# Shaping a nanobody against YhbY

YhbY is an RNA-binding protein involved in ribosome assembly. Our target comes from Lactobacillaceae and may represent a single domain of the protein.

Target sequence: MQLTGKQKRYLRSQANTLSPIFSVGKNGLTQNWVDEIVLALAKRELVKISLQQSADETAKEVADFIEAHSDITVAQTIGRTVVLYLPAKEDKYKKISLDLAKI

Starting nanobody: ELQLVESGGGLVQAGGSLTVSCAASGDVSRILFIGWSRQAPGKERELVAEIFRQGNTEYADTVKGRFTISRDNAKNTLYLQMNSLKPEDTAMYYCAAYVILRSGTAEDHWGQGTQVTVSG

Backbone model:
Amino acid sequence: MQLTGKQKRYLRSQANTLSPIFSVGKNGLTQNWVDEIVLALAKRELVKISLQQSADETAKEVADFIEAHSDITVAQTIGRTVVLYLPAKEDKYKKISLDLAKI
Amino acid sequence: ELQLVESGGGLVQAGGSLTVSCAASGDVSRILFIGWSRQAPGKERELVAEIFRQGNTEYADTVKGRFTISRDNAKNTLYLQMNSLKPEDTAMYYCAAYVILRSGTAEDHWGQGTQVTVSG
């Protein structure tokens, strides 16, 4: 999914108040871990990931893995955090995707 | 089938503390998120705090620094410690879990709620 510059800036502004709800640690990256992120995004549309000090991967490697193994859009990588976007399919969970459609 | 039962609500003076609990039973292994939402009269239900399967937590800005979410996996019980309570915290507090279904999708599962009333 391609986002305009305005849409990316909006997602980053919305992510500023989020706490990370997924972490990358010594267990690394797996398809199962990505699948759980997809399920979380089906409700939240926008989540933040943190890399723990024990993680061997860089934020870019995490972002690349997620995009390669899902339809998730990486909205931002900054420091040891990655911001992820996926529009919800069910109307009751559409919030950020509705805002993006107006931009 | 997953069941969520809240307890510990009550009346407390402003500035006081209260802990609410959520006992989870049934197939708890499929819980992706579990947390607390609240609904004051005439207001929409709002997320208060949530804990993710990996242990990460998230809080609403209005409760950060005052409320602490935790869980005891041995007892399958979720806690919300509420300190420095304000009248604005008065609400029905619901335990909610986002549960992975056998179909591979997920859905919300809600408890019945416990009333917290902060006077003064």

The site on the target combines a loop and strand, running through Pro20, Ile21, Phe22 and Ser23, with a helical face carrying Glu36, Leu39, Ala40, Lys43 and Arg44. The nanobody's CDR2 reaches both parts, while CDR1 and CDR3 meet the helical face. Numbering is sequential along each chain and follows no antibody scheme.

Every structure and binding outcome here is computed, and nothing is measured. Each variant is compared with the template, the best design so far, and its swaps are carried forward only where stated.

## 1. Phe33Ile

The complex formed with Phe33Ile is predicted to be looser than the template's. In CDR1, Phe33 rests against target Ala40. Isoleucine finds no lasting contact, and neighbouring binder Leu32 also loses Ala40. The shorter, branched side chain probably lacks the reach.

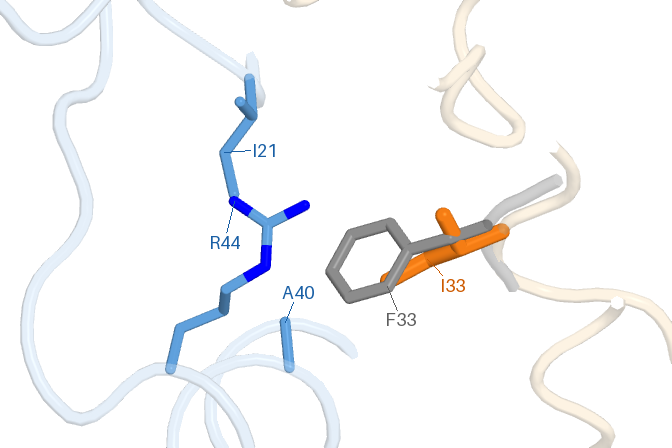
Phe33Ile near Ile21, Ala40 and Arg44, with the old side chain gray, the new one orange and target residues blue. Each close-up shows one of several predicted models, with close polar atoms joined by dashes; the text goes by what most predictions agree on, which may be fewer bonds.

## 2. Arg53Ile/Gln54Asp

Once Arg53Ile/Gln54Asp is introduced, the predicted interaction weakens sharply. In CDR2, Arg53 forms a salt bridge with target Glu36, and Gln54 hydrogen-bonds to the backbone of target Ser23. The variant cannot be placed reliably. Removing a positive charge and adding a negative one near Glu36 may both contribute.

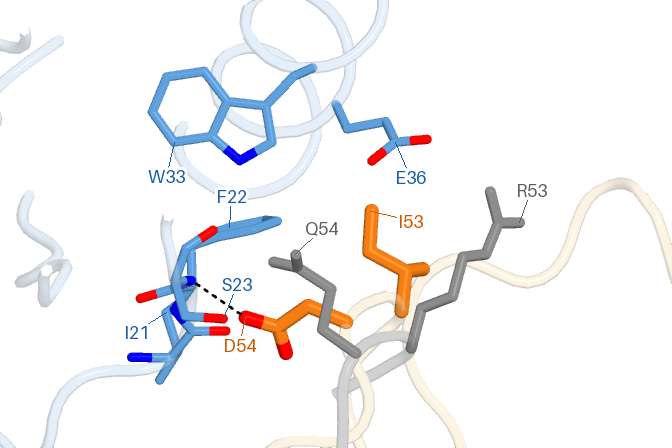
Arg53Ile/Gln54Asp near target Ser23, Trp33 and Glu36.

## 3. Glu58Trp

Predicted affinity after Glu58Trp stands far below the template's. Glu58 in CDR2 pairs with target Arg44, whereas tryptophan yields no dependable binding arrangement. A bulky, neutral ring is presumably a poor substitute for the salt bridge.

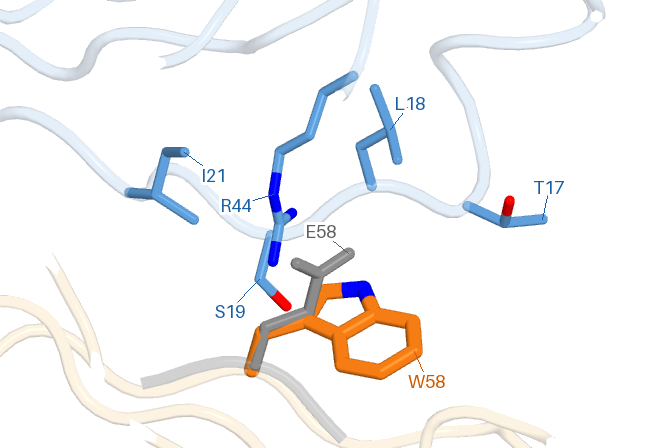
Glu58Trp laid onto the template's pose, near target Ser19, Ile21 and Arg44.

## 4. Asn56Asp/Tyr98Phe

The complex bearing Asn56Asp/Tyr98Phe is expected to be much looser. Asn56 in CDR2 lies against target Pro20 and Ile21 and hydrogen-bonds to Ser23. Tyr98 in CDR3 bonds to the backbone of target Leu39 and leans on Lys43. Each swap removes a hydrogen-bond donor, but the variant's placement is uncertain and their effects cannot be separated.

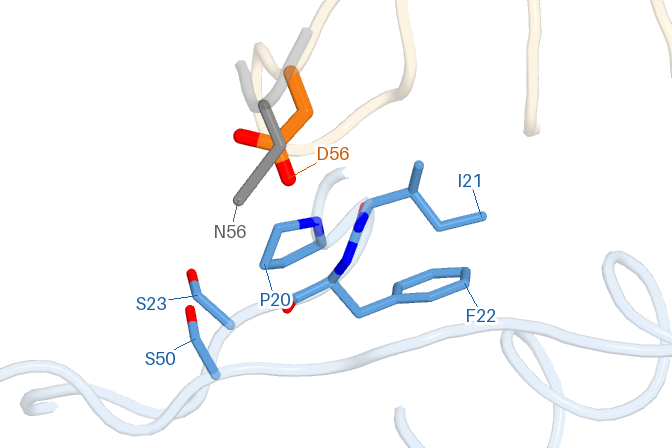
Asn56Asp near target Pro20, Ile21 and Ser23.

## 5. Phe52Trp/Asn56Phe

With Phe52Trp/Asn56Phe in CDR2, the modelled interaction weakens. Trp52 keeps target Ile21 and adds Ala40 and Arg44. Phe56 spreads across target Pro20 through Ser23 but gives up the Ser23 hydrogen bond. Binder Phe33 and Arg53 also lose packing against Ala40 and Glu36, respectively. The added aromatic surface apparently fails to repay these losses.

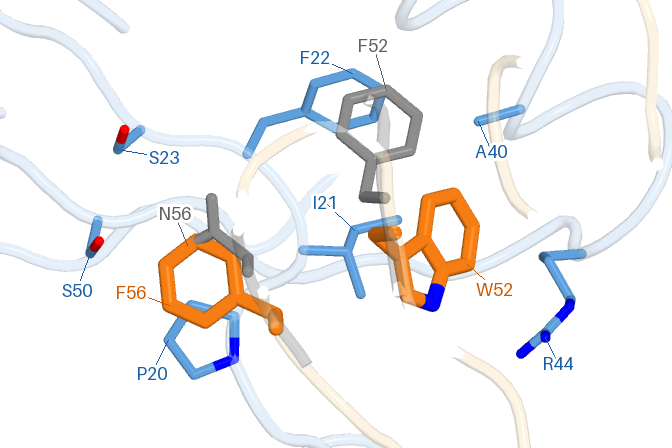
Phe52Trp/Asn56Phe near target Ile21, Ser23, Ala40 and Arg44.

## 6. Phe33Tyr/Glu50Ala

Computed affinity after Phe33Tyr/Glu50Ala falls far below the template's. One swap adds a hydroxyl to the ring touching target Ala40, and the other removes a CDR2 salt bridge to target Arg44. No trustworthy pose emerges, and this pair alone cannot show which swap is responsible.

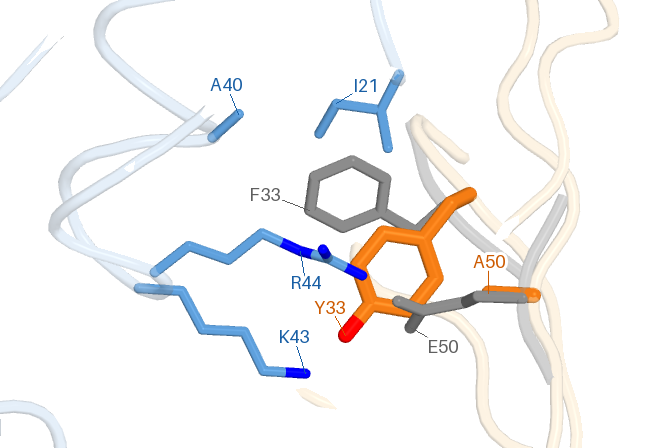
Phe33Tyr/Glu50Ala laid onto the template's pose, near target Ala40, Lys43 and Arg44.

## 7. Phe33Tyr

The complex with Phe33Tyr alone is predicted to be about as tight as the template's. The ring leaves target Ala40 and only grazes Lys43 and Arg44. Binder Ala106 gains target Leu39, while binder Leu32 loses Leu39 and Ala40, and binder Asp108 loses its bond to target Tyr93. Tyrosine is not kept, but its tolerance points to Glu50Ala as the likely problem in variant 6.

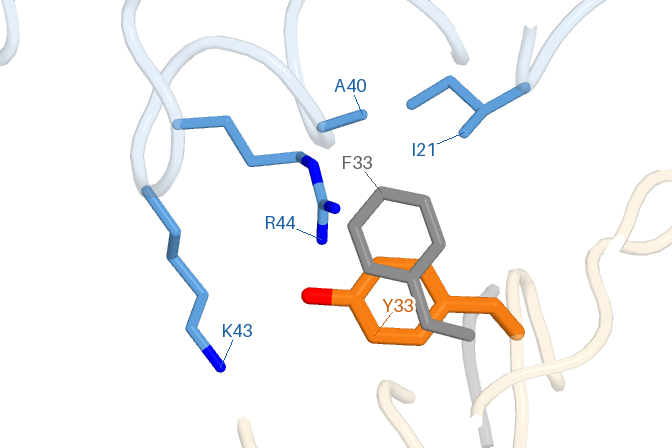
Phe33Tyr near target Ala40, Lys43 and Arg44.

## 8. Asp108Ser

Once Asp108Ser is introduced, the predicted interaction weakens greatly. Asp108 in CDR3 makes a salt bridge with target Lys43 and a hydrogen bond with Tyr93. Serine, short and uncharged, probably cannot stand in for it, and the nanobody finds no clear position.

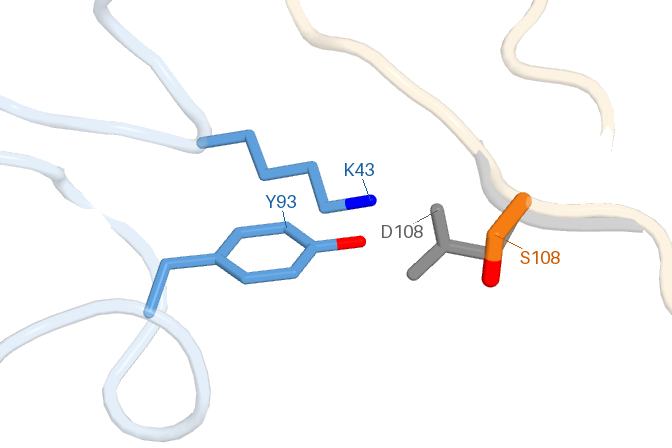
Asp108Ser laid onto the template's pose, near target Lys43 and Tyr93.

## 9. Thr57Leu/Glu58Asp

Predicted affinity after Thr57Leu/Glu58Asp stands above the template's, and both CDR2 swaps are kept. Thr57 only brushes target Ser19, and leucine brushes Pro20 as well. Asp58 preserves the salt bridge to target Arg44. The shorter acid may hold that bridge with less loss of flexibility, but neither swap can be credited alone.

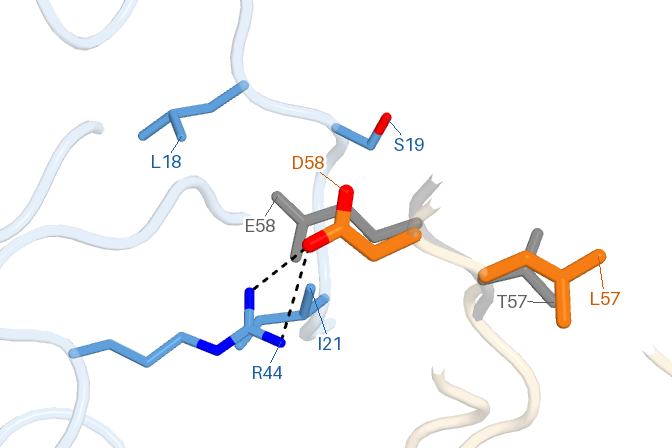
Thr57Leu/Glu58Asp near target Ser19, Ile21 and Arg44.

## 10. Phe33Met

The complex bearing Phe33Met is expected to be tighter, and it becomes the template. Phe33 by now touches target Ala40 and Lys43, whereas methionine touches only Lys43. A long, flexible side chain may fit more comfortably, though the contacts alone do not explain the gain.

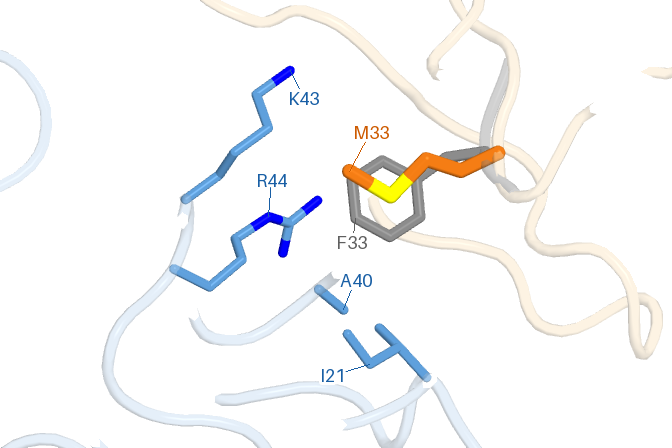
Phe33Met near target Ala40 and Lys43.

## 11. Gln54Met

With Gln54Met, the modelled interaction becomes far weaker. In this template, Gln54 hydrogen-bonds to both target Trp33 and the Ser23 backbone. Methionine is similar in length but gives no reliable pose, suggesting that the polar amide matters.

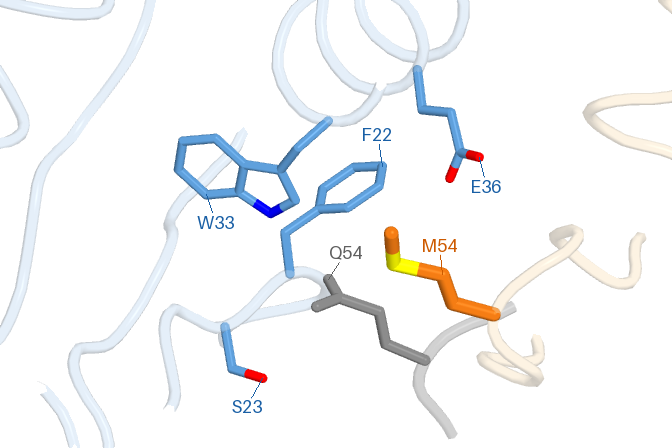
Gln54Met near target Ser23 and Trp33.

## 12. Tyr98Thr

Computed affinity after Tyr98Thr lies far below the template's. Tyr98 presses against target Leu39 and Lys43 while bonding to the Leu39 backbone. Threonine leaves the binding geometry unresolved. It has a hydroxyl, but probably cannot carry it far enough.

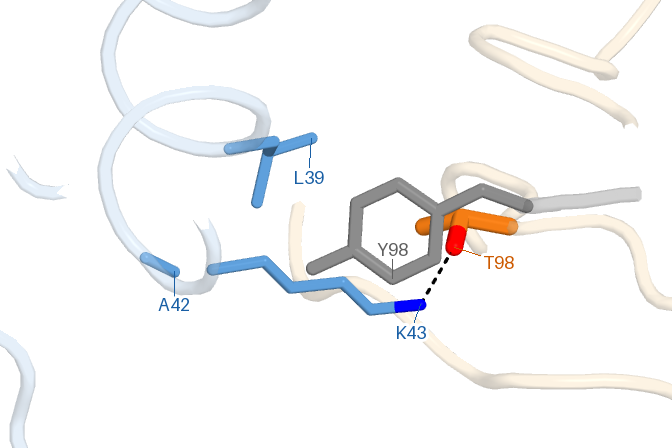
Tyr98Thr near target Leu39, Ala42 and Lys43.

## 13. Tyr98Ser

The complex formed with Tyr98Ser is predicted to be much looser. Again no convincing arrangement appears. Like threonine, serine lacks the ring that covers target Leu39 and Lys43, so a hydroxyl by itself seems insufficient.

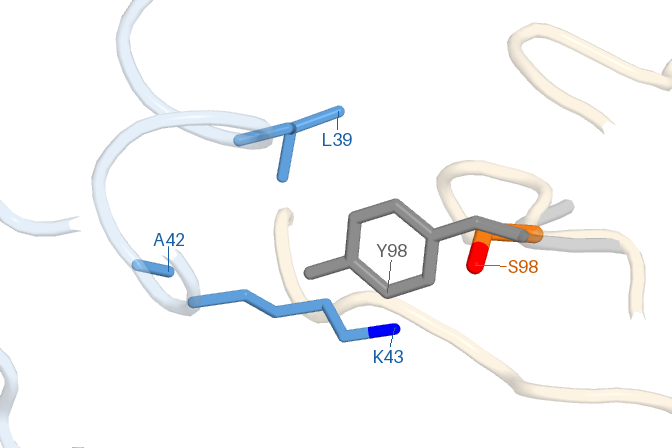
Tyr98Ser laid onto the template's pose, near target Leu39, Ala42 and Lys43.

## 14. Asn56Gln

Once Asn56Gln is introduced, the predicted interaction weakens. Glutamine retains the packing against target Pro20, Ile21 and Phe22 and the bond to Ser23. However, the hydrogen bond to the Pro20 backbone disappears, as does the one from binder Gln54 to target Trp33. One extra methylene seems to push this network out of alignment.

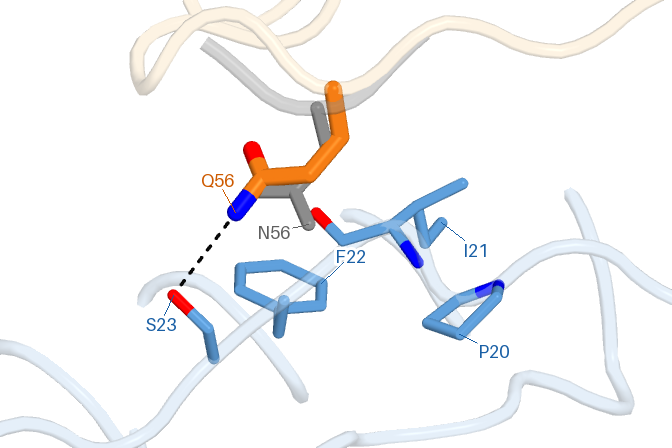
Asn56Gln near target Pro20, Ile21, Phe22 and Ser23.

## 15. Asp108Gln

Expected affinity after Asp108Gln stands far below the template's. Aspartate engages target Lys43 and Tyr93, while the glutamine variant has no well-defined placement. Glutamine can form hydrogen bonds but not a salt bridge, so this result and the serine one suggest a need for negative charge.

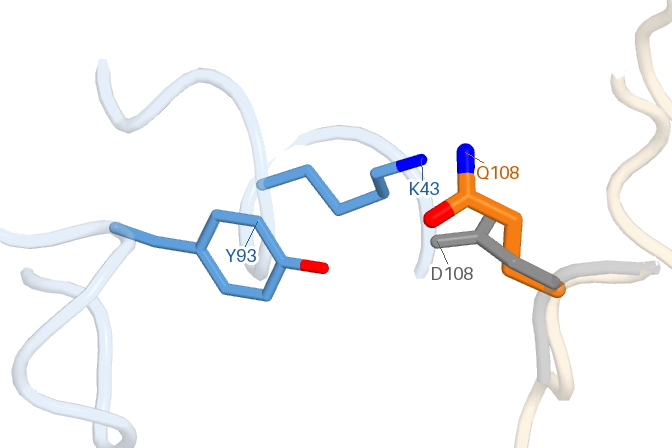
Asp108Gln laid onto the template's pose, near target Lys43 and Tyr93.

## 16. Phe52Trp

The complex with Phe52Trp is predicted to be tighter, and the swap is kept. Phenylalanine touches only target Ile21, whereas the larger indole also covers nonpolar Phe22 and Ala40. Binder Leu32 gains target Phe22 and binder Gln54 settles against Ser23, although binder Met33 loses Lys43. This casts suspicion on Asn56Phe in variant 5, with the caveat that the template has since changed.

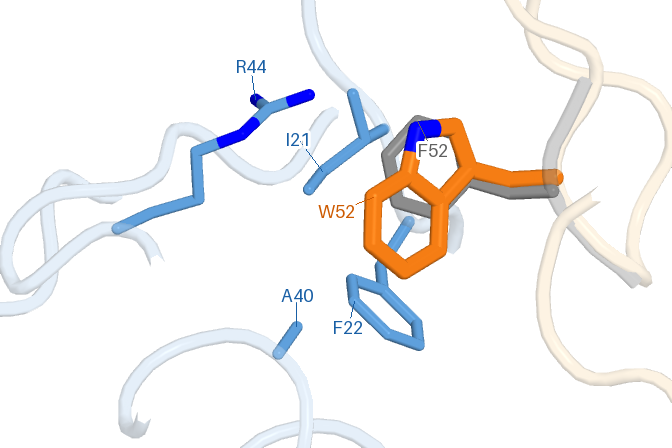
Phe52Trp near target Ile21, Phe22 and Ala40.

## 17. Gln54Ser

With Gln54Ser, the computed interaction weakens sharply. Serine bonds to the backbone of target Ile21 in place of glutamine's partners, Ser23 and Trp33. Binder Leu32 loses target Phe22, and binder Arg53 and Ile100 lose their packing against Glu36. A shorter polar group apparently cannot sustain the same fit.

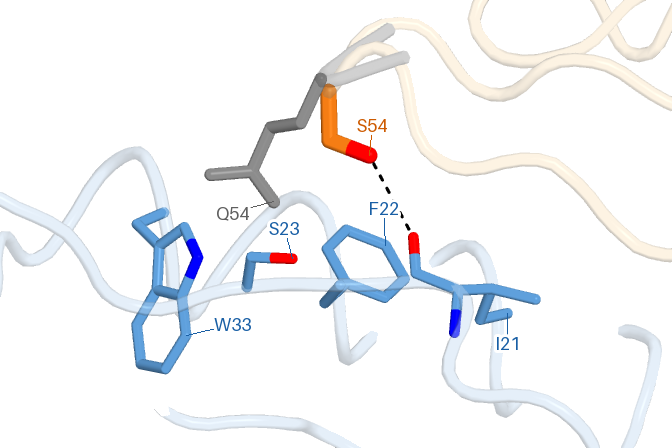
Gln54Ser near target Ile21, Ser23 and Trp33.

## 18. Tyr98Glu

Predicted affinity after Tyr98Glu drops far below the template's. Glutamate forms a salt bridge with target Lys43 but forfeits tyrosine's packing and its bond to the Leu39 backbone. Binder Trp52 gains target Arg44, while binder Leu32 loses Phe22 and Leu39. The new charge pair seems worth less than what tyrosine supplies.

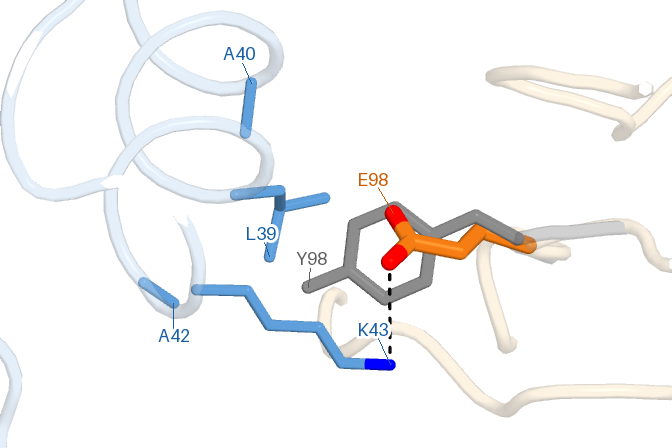
Tyr98Glu near target Leu39 and Lys43.

## 19. Asp58Gln

The complex bearing Asp58Gln is expected to be looser. Glutamine trades the salt bridge with target Arg44 for contact with Ile21. Binder Asp108 gains a bond to target Tyr93, but binder Leu32, Gln54 and Ile100 lose packing against Phe22, Ser23 and Glu36, respectively. As with tryptophan here, the missing charge is a plausible cause.

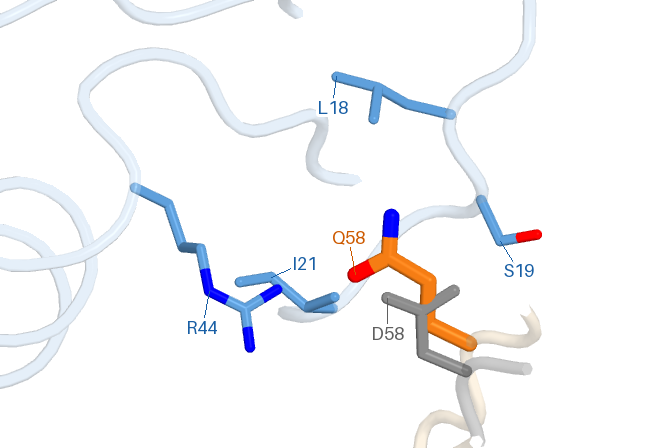
Asp58Gln near target Ile21 and Arg44.

## What YhbY wants from a binder

The best design carries Phe33Met/Phe52Trp/Thr57Leu/Glu58Asp. Its interface is modelled with confidence, and it is predicted to bind far better than the starting nanobody.

Final sequence: ELQLVESGGGLVQAGGSLTVSCAASGDVSRILMIGWSRQAPGKERELVAEIWRQGNLDYADTVKGRFTISRDNAKNTLYLQMNSLKPEDTAMYYCAAYVILRSGTAEDHWGQGTQVTVSG

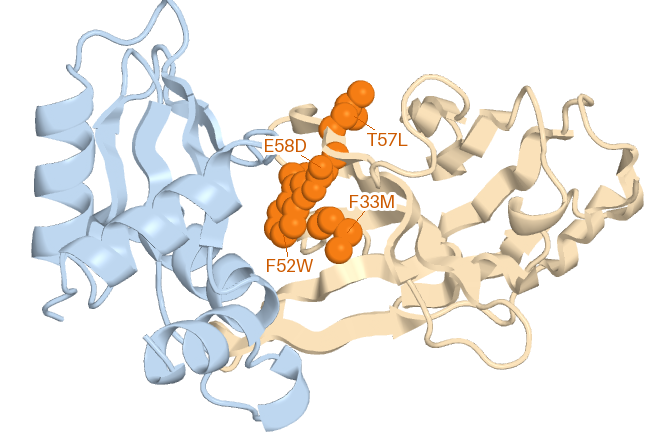
The whole final complex, with the target pale blue, the binder pale orange and the side chains that differ from the start as orange spheres.

On the helical face, the predictions favor complementary charges: binder Glu50 and Asp58 opposite target Arg44, and binder Asp108 opposite Lys43. Binder Arg53 pairs with target Glu36, though it is never tested alone. They also favor tyrosine at binder position 98, whose ring packs while its hydroxyl reaches the backbone of target Leu39. Binder Leu32, Ile100 and Ala106, none of them varied, add nonpolar contact around that leucine.

Along the loop and strand, the predictions favor amides of particular lengths, glutamine at binder position 54 and asparagine at 56. Tryptophan at 52 spans the two parts of the site. Methionine is the preferred residue among those tried at 33, despite having no steady contact in the final complex, and leucine at 57 is supported only together with Asp58.

The changes to avoid, on these predictions, are neutralizing the acids, resizing or replacing the amides, and exchanging Tyr98 for a small or acidic residue. New contacts appear most useful when they leave the existing salt bridges and backbone hydrogen bonds intact.